# Reshaping a minibinder against a DUF4304 protein

A phenylalanine on one of the target's loops marked this site, with binder side chains gathered around it from the start. The target was a DUF4304 domain-containing protein from Promicromonosporaceae, and the binder was a 94-residue minibinder. Nothing was measured in a laboratory: every structure and outcome here was computed.

Target sequence: MVTAQERFRVVVRERVAPALRSMGMRGSGQTFTLPSETCWAQLGIQRSAFSDREQILFTANLSVVNRVVWARSVAERPNLGAKPTPNTFSMSPERFQERIGRTAGGGDYWWRLSADGHDEDATCDHFLTTIEAYGVPALKREVRSRS

Starting binder: GIKMELTSDLDDIDEEVPENVLKNARKIYFSLAKILNKKDLDNHELQIQIGKDSYLAIFADLEKGKQVTTIIPLSKKPETVVGEILHDIYKFLQ

Predicted complex (target, then binder):
């Protein structure tokens, strides 16, 4: 018997992560970076705490912050870490942060992956299509704006 | 009403929130939802994130672009966590 978490781990490693890398991102966990010399441009996959053995609810967070700006923040608060965390929400005019559903023109949107995988193909296709159509372009736009 | 979320902020896909922590976090979430949905907070958001050692509660005024953050150890009782988060929210709203 496969739990939703076990299925999610496999789906992210074998299907989602390779697709994000083919879009030009780097990463091997739940956080992916679109390389930029001037900015941290990131996509984070985030799980809802209302997930259970039968389904994982997940979304993506987009984040862009100028590297010099981030380094100044770290100098003031060293526990922030050298690399920003796209899944940690903060309100800052110097940092772009947005849920992918809002970027795609809708409200907040959460994908569902069921333990039995009946929804796997449709869920992954929609999630990755949304990232490719709206997420990556938004990251590139915000890098240009904040360089 | 107020937009509320409960998430796990673990970076490792192999990590899961322990069941007892998850149960407590959901109790905190629903206690706060019951209280805060009675208030006029349409332009506000509360996100509760479960970390390795603590809850991180972020209450944001989306119109003004300001927020308050409350950090509470996971070892605290749900009732105490609710009280500390509400204290910071009410102070922020003044």
């Amino acid at each position: 018997m496969v739990t939703a978490q076990e299925r999610f781990r496999v789906v992210v490693r074998e299907r989602v992560a390779p697709a994000l890398r083919s879009m030009g991102m780097r990463g091997s966990g739940q956080t992916f970076t679109l390389p930029s010399e001037t900015c941290w441009a990131q996509l984070g996959i985030q799980r809802s705490a209302f997930s259970d053995r039968e389904q994982i609810l997940f979304t993506a967070n987009l984040s862009v912050v100028n590297r010099v700006v981030w380094a100044r923040s770290v100098a003031e608060r060293p526990n922030l870490g050298a690399k920003p965390t796209p899944n940690t929400f903060s309100m800052s005019p110097e940092r772009f942060q947005e849920r992918i559903g809002r970027t795609a023109g809708g409200g907040d949107y959460w994908w569902r992956l069921s333990a039995d995988g009946h929804d796997e193909d449709a869920t992954c296709d929609h999630f990755l299509t949304t990232i490719e159509a709206y997420g990556v372009p938004a990251l590139k736009r915000e890098v240009r704006s904040r360089s | 009403g107020i937009k509320m979320e409960l998430t796990s902020d673990l970076d490792d896909i192999d990590e899961e929130v322990p069941e007892n922590v998850l149960k407590n976090a959901r109790k905190i979430y629903f206690s706060l939802a019951k209280i805060l949905n009675k208030k006029d907070l349409d332009n506000h958001e509360l996100q509760i994130q479960i970390g390795k050692d603590s809850y991180l509660a972020i209450f944001a005024d989306l119109e003004k672009g300001k927020q308050v953050t409350t950090i509470i150890p996971l070892s605290k009782k749900p009732e105490t966590v609710v009280g500390e988060i509400l204290h910071d929210i009410y102070k922020f709203l003044q």

That phenylalanine was the target's Phe50. The binder's first strand paired with the target's backbone at Arg47 and Ala49, and the loop after it reached a target helix. Other binder strands faced the target loop bearing Phe89 and Met91. Each set of replacements was made in the working design, the best binder so far.

## 1. E45L and G65K

The binder's Glu45, in the second strand, had no steady target contact, and Gly65, in the fourth, only grazed the target's Met91. The replacements likely made a tighter binder, which became the working design.

Leu45 packed against the target's Phe89, and Lys65 against Met91. Both probably supplied nonpolar surface to these hydrophobic residues, though their shares could not be separated.

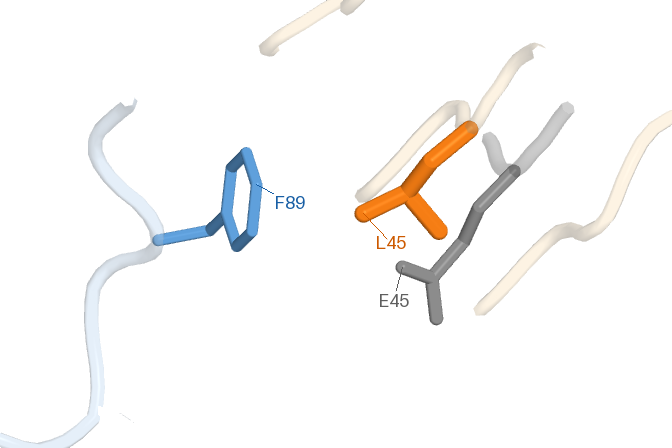
E45L beside the target's Phe89, with the old side chain gray, the new one orange and target residues blue. Each close-up shows one of several predicted models, with close polar atoms joined by dashes; the description keeps to bonds found in a majority of the models.

## 2. A25G, I58V and E84K

The binder's helical Ala25 and Glu84 had no steady target contact, while Ile58, in the third strand, lay against the target's Phe89. Carrying these replacements, the binder probably bound much as before, so the working design stood.

Val58 only brushed Phe89, and the other two stayed clear. Trimming that contact apparently cost little.

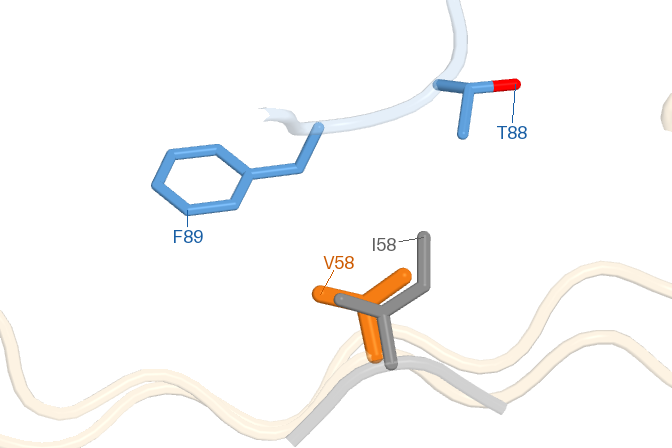
I58V with the target's Thr88 and Phe89.

## 3. L10R and L56K

The binder's loop residue Leu10 hydrogen-bonded through its backbone to the target's Gln30, and Leu56, in the third strand, skimmed Thr88. Predicted binding regressed, and the pair was dropped.

Arg10 lost the hydrogen bond and sat near the target's Arg47, possibly meeting repulsion. Lys56 gained no contact.

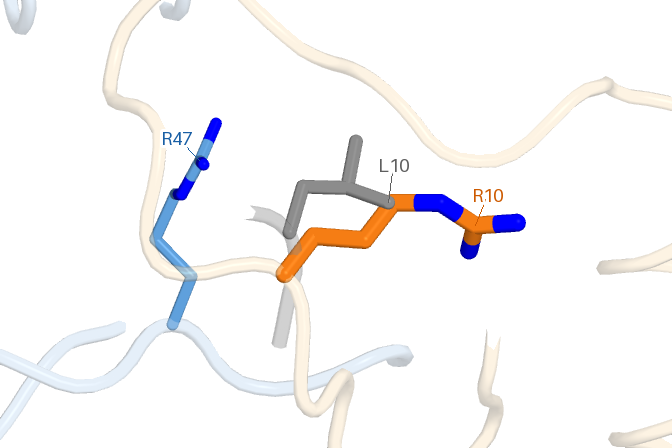
L10R with the target's Arg47.

## 4. E16P and L45V

The binder's loop residue Glu16 rested on the target's Gln5, and Leu45 on Phe89. Making these replacements would probably compromise binding, so neither was kept.

Pro16 scarcely reached Gln5, and the shorter Val45 lost Phe89. Either loss could have been responsible.

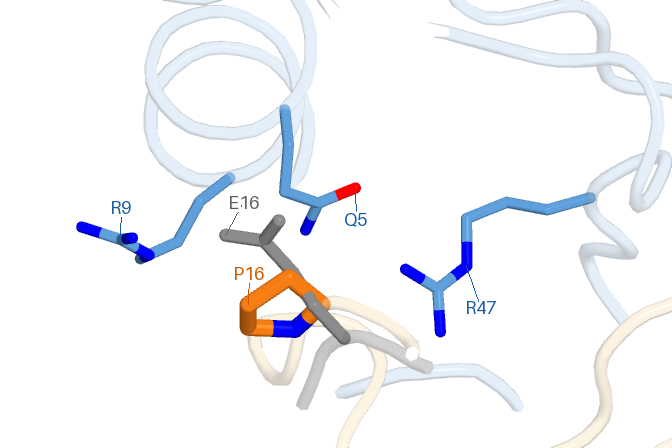
E16P with the target's Gln5, Arg9 and Arg47.

## 5. L6M and E15A

The binder's Leu6 paired with the backbone of the target's Ala49 and packed on Ala49 and Phe50. Glu15, in the loop, bonded through its backbone to the target's Arg47. The replacements likely left binding neither tighter nor looser and were set aside.

All these contacts survived. Methionine presumably served as a similar hydrophobe, and a backbone bond needs no glutamate side chain.

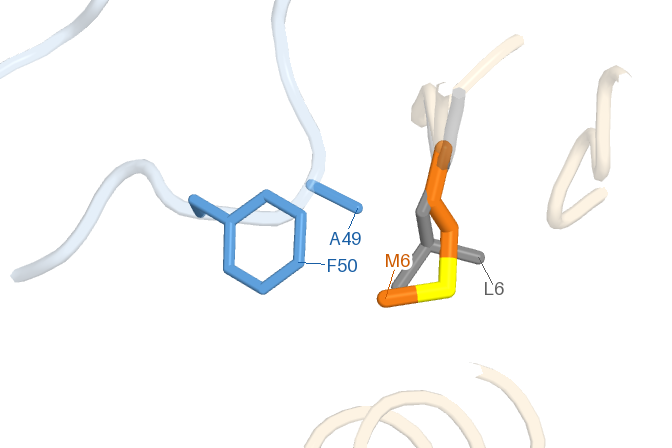
L6M with the target's Ala49 and Phe50.

## 6. K65D

The binder's Lys65 lay against the target's Met91. Carrying aspartate there, the design was probably a far weaker binder, and it was discarded.

No reliable binding pose emerged, leaving no contacts to interpret. A short, negatively charged side chain may be poorly tolerated beside methionine.

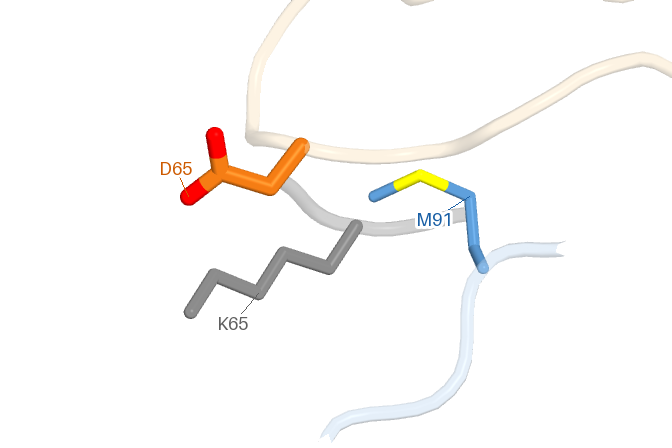
K65D laid onto the earlier design's pose, with the target's Met91.

## 7. E5P, I13P and Y29F

The binder's Glu5 formed a salt bridge with the target's Arg99, and Tyr29 packed on Phe50. Its Ile13 nestled among the target's Phe8, Val12, Gly29, Gln30 and Ile45, with backbone bonds to Gln5 and Arg47. In the prediction, this design fell behind the working design, which was retained.

Phe29 kept its contact, but Pro5 lost the salt bridge, and Pro13 lost the Arg47 bond and some packing. The prolines were the likelier culprits.

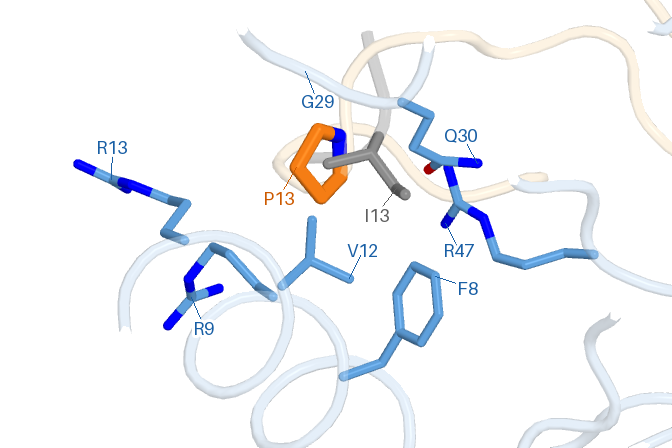
I13P with target residues including Phe8, Val12, Gln30 and Arg47.

## 8. D14N, E15N and I50M

The binder's Asp14 formed a salt bridge with the target's Arg9, Glu15 bonded to Arg47, and Ile50, in the second strand, grazed Ala49. These replacements would probably compromise binding severely and were not adopted.

The salt bridge and the Arg47 bond vanished, Met50 made no steady contact, and the binder's Leu6 lost its pairing with Ala49. Removing two negative charges near target arginines may have contributed.

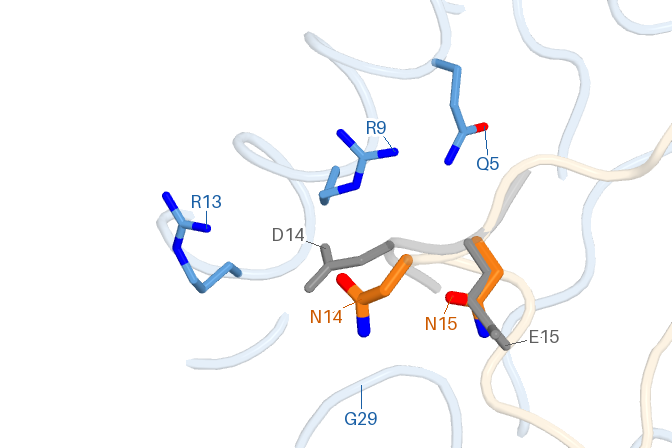
D14N and E15N with the target's Gln5, Arg9, Arg13 and Gly29.

## 9. S8I

The binder's Ser8, in the first strand, paired backbone to backbone with the target's Arg47. Isoleucine likely made the binder tighter, and this became the working design.

Ile8 kept the pairing and added packing against the target's Arg47, Ser48 and Ala49. Its branched side chain, well suited to a strand, probably covered surface that serine had left open.

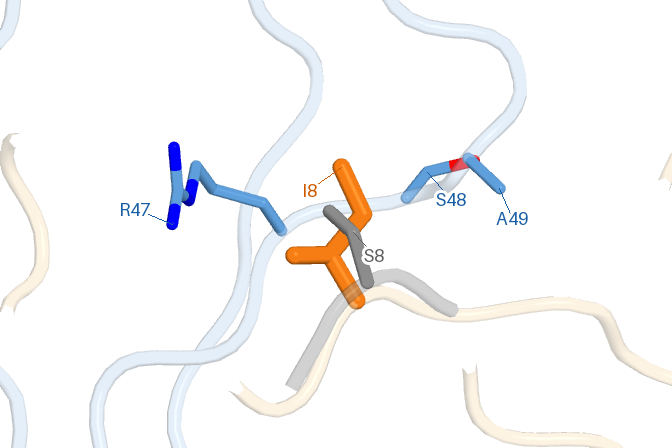
S8I with the target's Arg47, Ser48 and Ala49.

## 10. D11E, I58V and E84K

The binder's loop residue Asp11 hardly reached the target's Gln30. Ile58 packed on Phe89, and Glu84 had no steady contact. Carrying all three replacements, the design was probably a stronger binder, and it took over as the working design.

Glu11 paired with the backbone of the target's Gln30 and hydrogen-bonded to Thr31, while Val58 still packed on Phe89. The other two replacements had shown no benefit in design 2, so glutamate's extra reach was the likeliest cause.

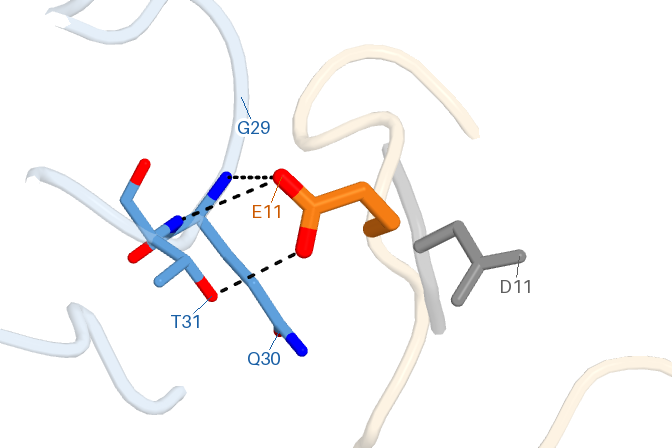
D11E with the target's Gly29, Gln30 and Thr31.

## 11. R26H

The binder's Arg26, in the first helix, packed on the target's Phe50 and bonded to the backbone of Ala49 and Ser51. Predicted binding showed no real change, and arginine stayed.

His26 kept the Phe50 and Ala49 contacts, which apparently sufficed. The Ser51 bond went, as did several of the binder's Glu11 bonds, suggesting that not all were essential.

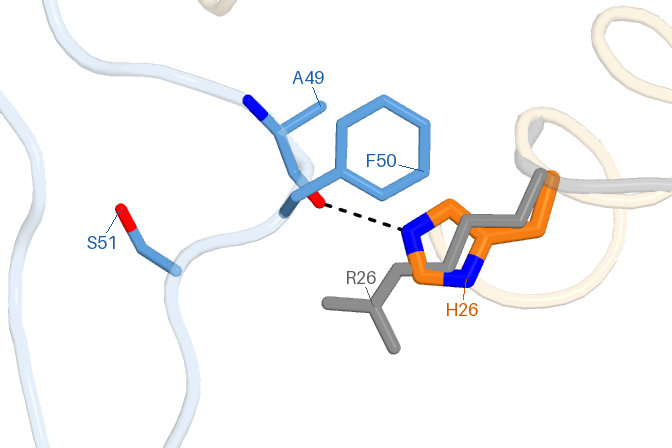
R26H with the target's Ala49, Phe50 and Ser51.

## 12. K65I

The binder's Lys65 packed against the target's Met91. Isoleucine there would probably leave binding about the same, so lysine remained.

Ile65 also packed on Met91. Together with the aspartate result, this suggested that the position needed no positive charge and that lysine contributed through its hydrocarbon stem.

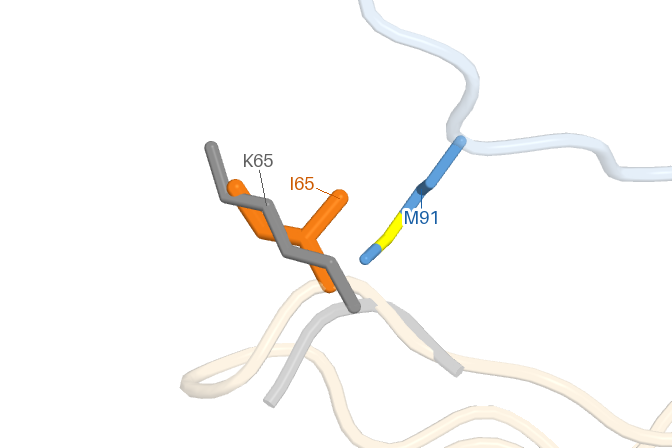
K65I with the target's Met91.

## 13. E11W and L45S

The binder's Glu11 bonded to the target's Gln30 and Thr31, and Leu45 packed on Phe89. The replacements likely made a looser binder and were dropped.

Trp11 kept only a backbone bond to Gln30, and Ser45 barely met Phe89. The pose shifted, and the binder's Leu6 lost Ala49. Weakening two separate anchors probably let the binder slide.

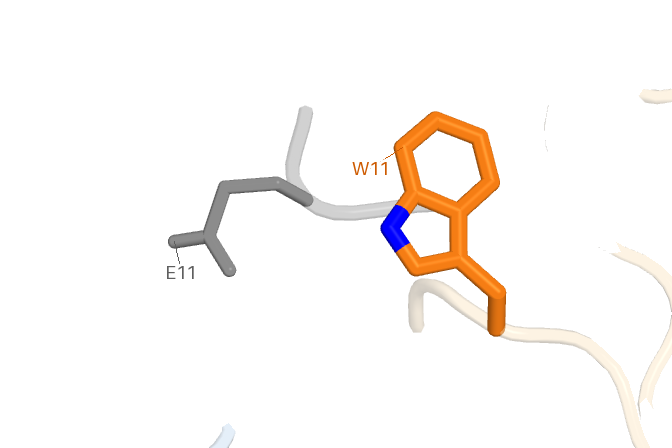
E11W, with the old binder laid onto the new pose and no target residue close enough to draw.

## 14. E11A, E15N and D61E

The binder's Glu11 held the target's Gln30 and Thr31, Glu15 bonded to Arg47, and Asp61, in the third strand, grazed Met91. Carrying these replacements, the binder was probably weaker, so the working design stood.

Asn15 kept its backbone bond, but neither Ala11 nor Glu61 made steady contact. Losing the hydrogen bonds at position 11 was the most plausible cause.

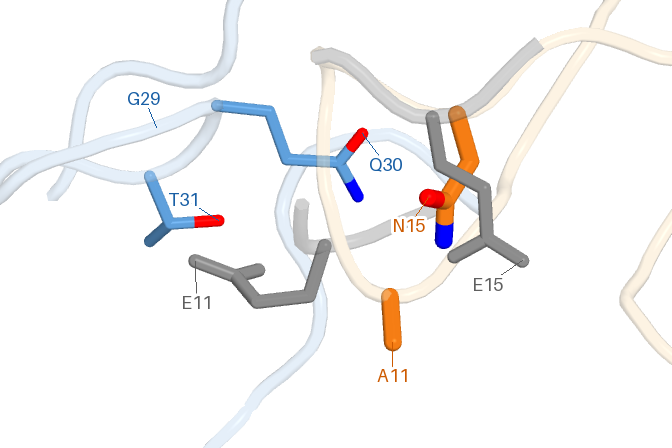
E11A and E15N with the target's Gly29, Gln30 and Thr31.

## 15. E11R and I13R

The binder's Glu11 bonded to the target's Gln30 and Thr31, while Ile13 packed on Phe8, Val12 and Gln30. The computed result was a step back in binding, and neither arginine was kept.

Arg11 moved to the target's Thr85, and the binder's new Arg13 had no steady contact. Positive charges probably suited neither the hydrophobic patch nor the target arginines around it.

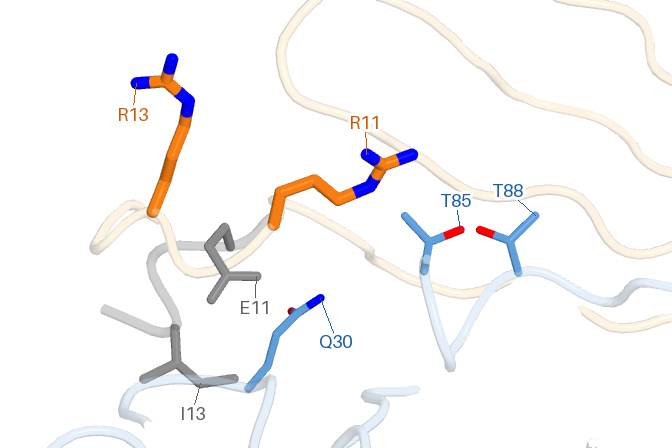
I13R and E11R with the target's Gln30, Thr85 and Thr88, the old binder laid onto the new pose.

## 16. I8P and A60I

The binder's Ile8 paired with the target's Arg47, and Ala60, in the third strand, packed on Phe89. Making these replacements would probably damage binding greatly, and they were discarded.

Pro8 kept its packing but traded the pairing for a backbone bond to the target's Gln46, while Ile60 met Met91 instead of Phe89. Proline lacks the amide hydrogen used in strand pairing, a likely problem, though isoleucine's bulk may also have mattered.

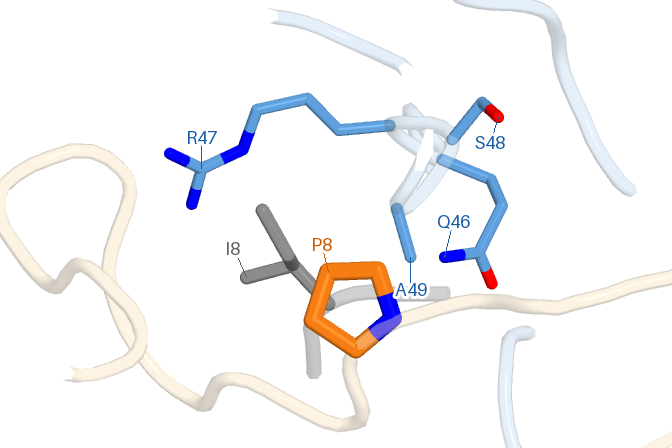
I8P with the target's Gln46, Arg47, Ser48 and Ala49.

## 17. E11Q and L22A

The binder's Glu11 bonded to the target's Gln30 and Thr31, and Leu22, in the first helix, packed on Ala49. The replacements likely loosened binding and were not carried forward.

Gln11 retained only a backbone bond to Gln30, and Ala22 hardly touched the target. The binder's Ile8 took over Leu6's pairing with Ala49, suggesting that the strand had slipped. Either replacement could have caused this.

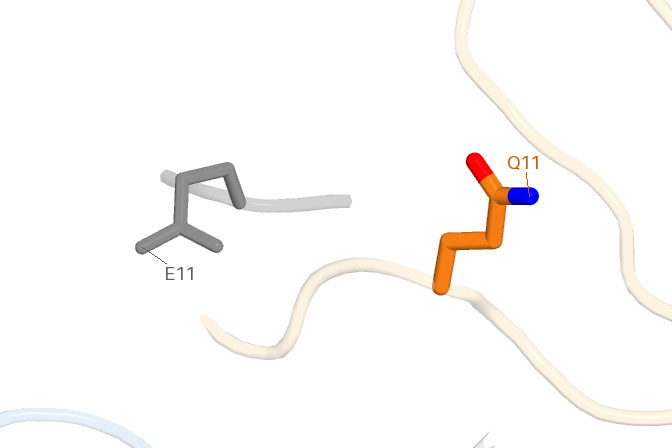
E11Q, with the old binder laid onto the new pose and no target residue near enough to show.

## What this target wants

Design 10 was the best overall and was predicted to bind far better than the start, with a confidently modelled interface. It carried S8I, D11E, E45L, I58V, G65K and E84K.

Final binder: GIKMELTIDLEDIDEEVPENVLKNARKIYFSLAKILNKKDLDNHLLQIQIGKDSYLAVFADLEKKKQVTTIIPLSKKPETVVGKILHDIYKFLQ

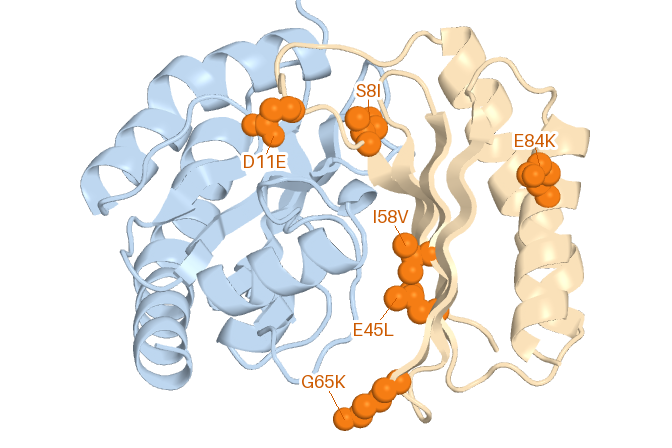
The final complex, with the target pale blue, the binder pale orange and side chains that differ from the start as orange spheres.

The predictions favored a binder strand paired with the target's Arg47 and Ala49, carrying isoleucine at position 8 and leucine or methionine at 6. In the following loop they favored Glu11 for the target's Gln30 and Thr31, hydrophobic Ile13 for Phe8 and Val12, and acidic Asp14 near the target's Arg9 and Arg13. Most of these loop preferences were inferred from combined replacements.

Around the target's Phe50, the models retained the binder's Leu22, Tyr29 and Phe30, with arginine or histidine at 26. Against Phe89 and Met91 they favored nonpolar packing: leucine at 45, valine or isoleucine at 58, alanine at 60, and lysine or isoleucine at 65.

The predictions argued most directly against aspartate at binder position 65. With less certainty about the individual cause, they also disfavored prolines in the pairing strand and its loop, arginines in that loop, smaller side chains at 45, and giving up glutamate at 11.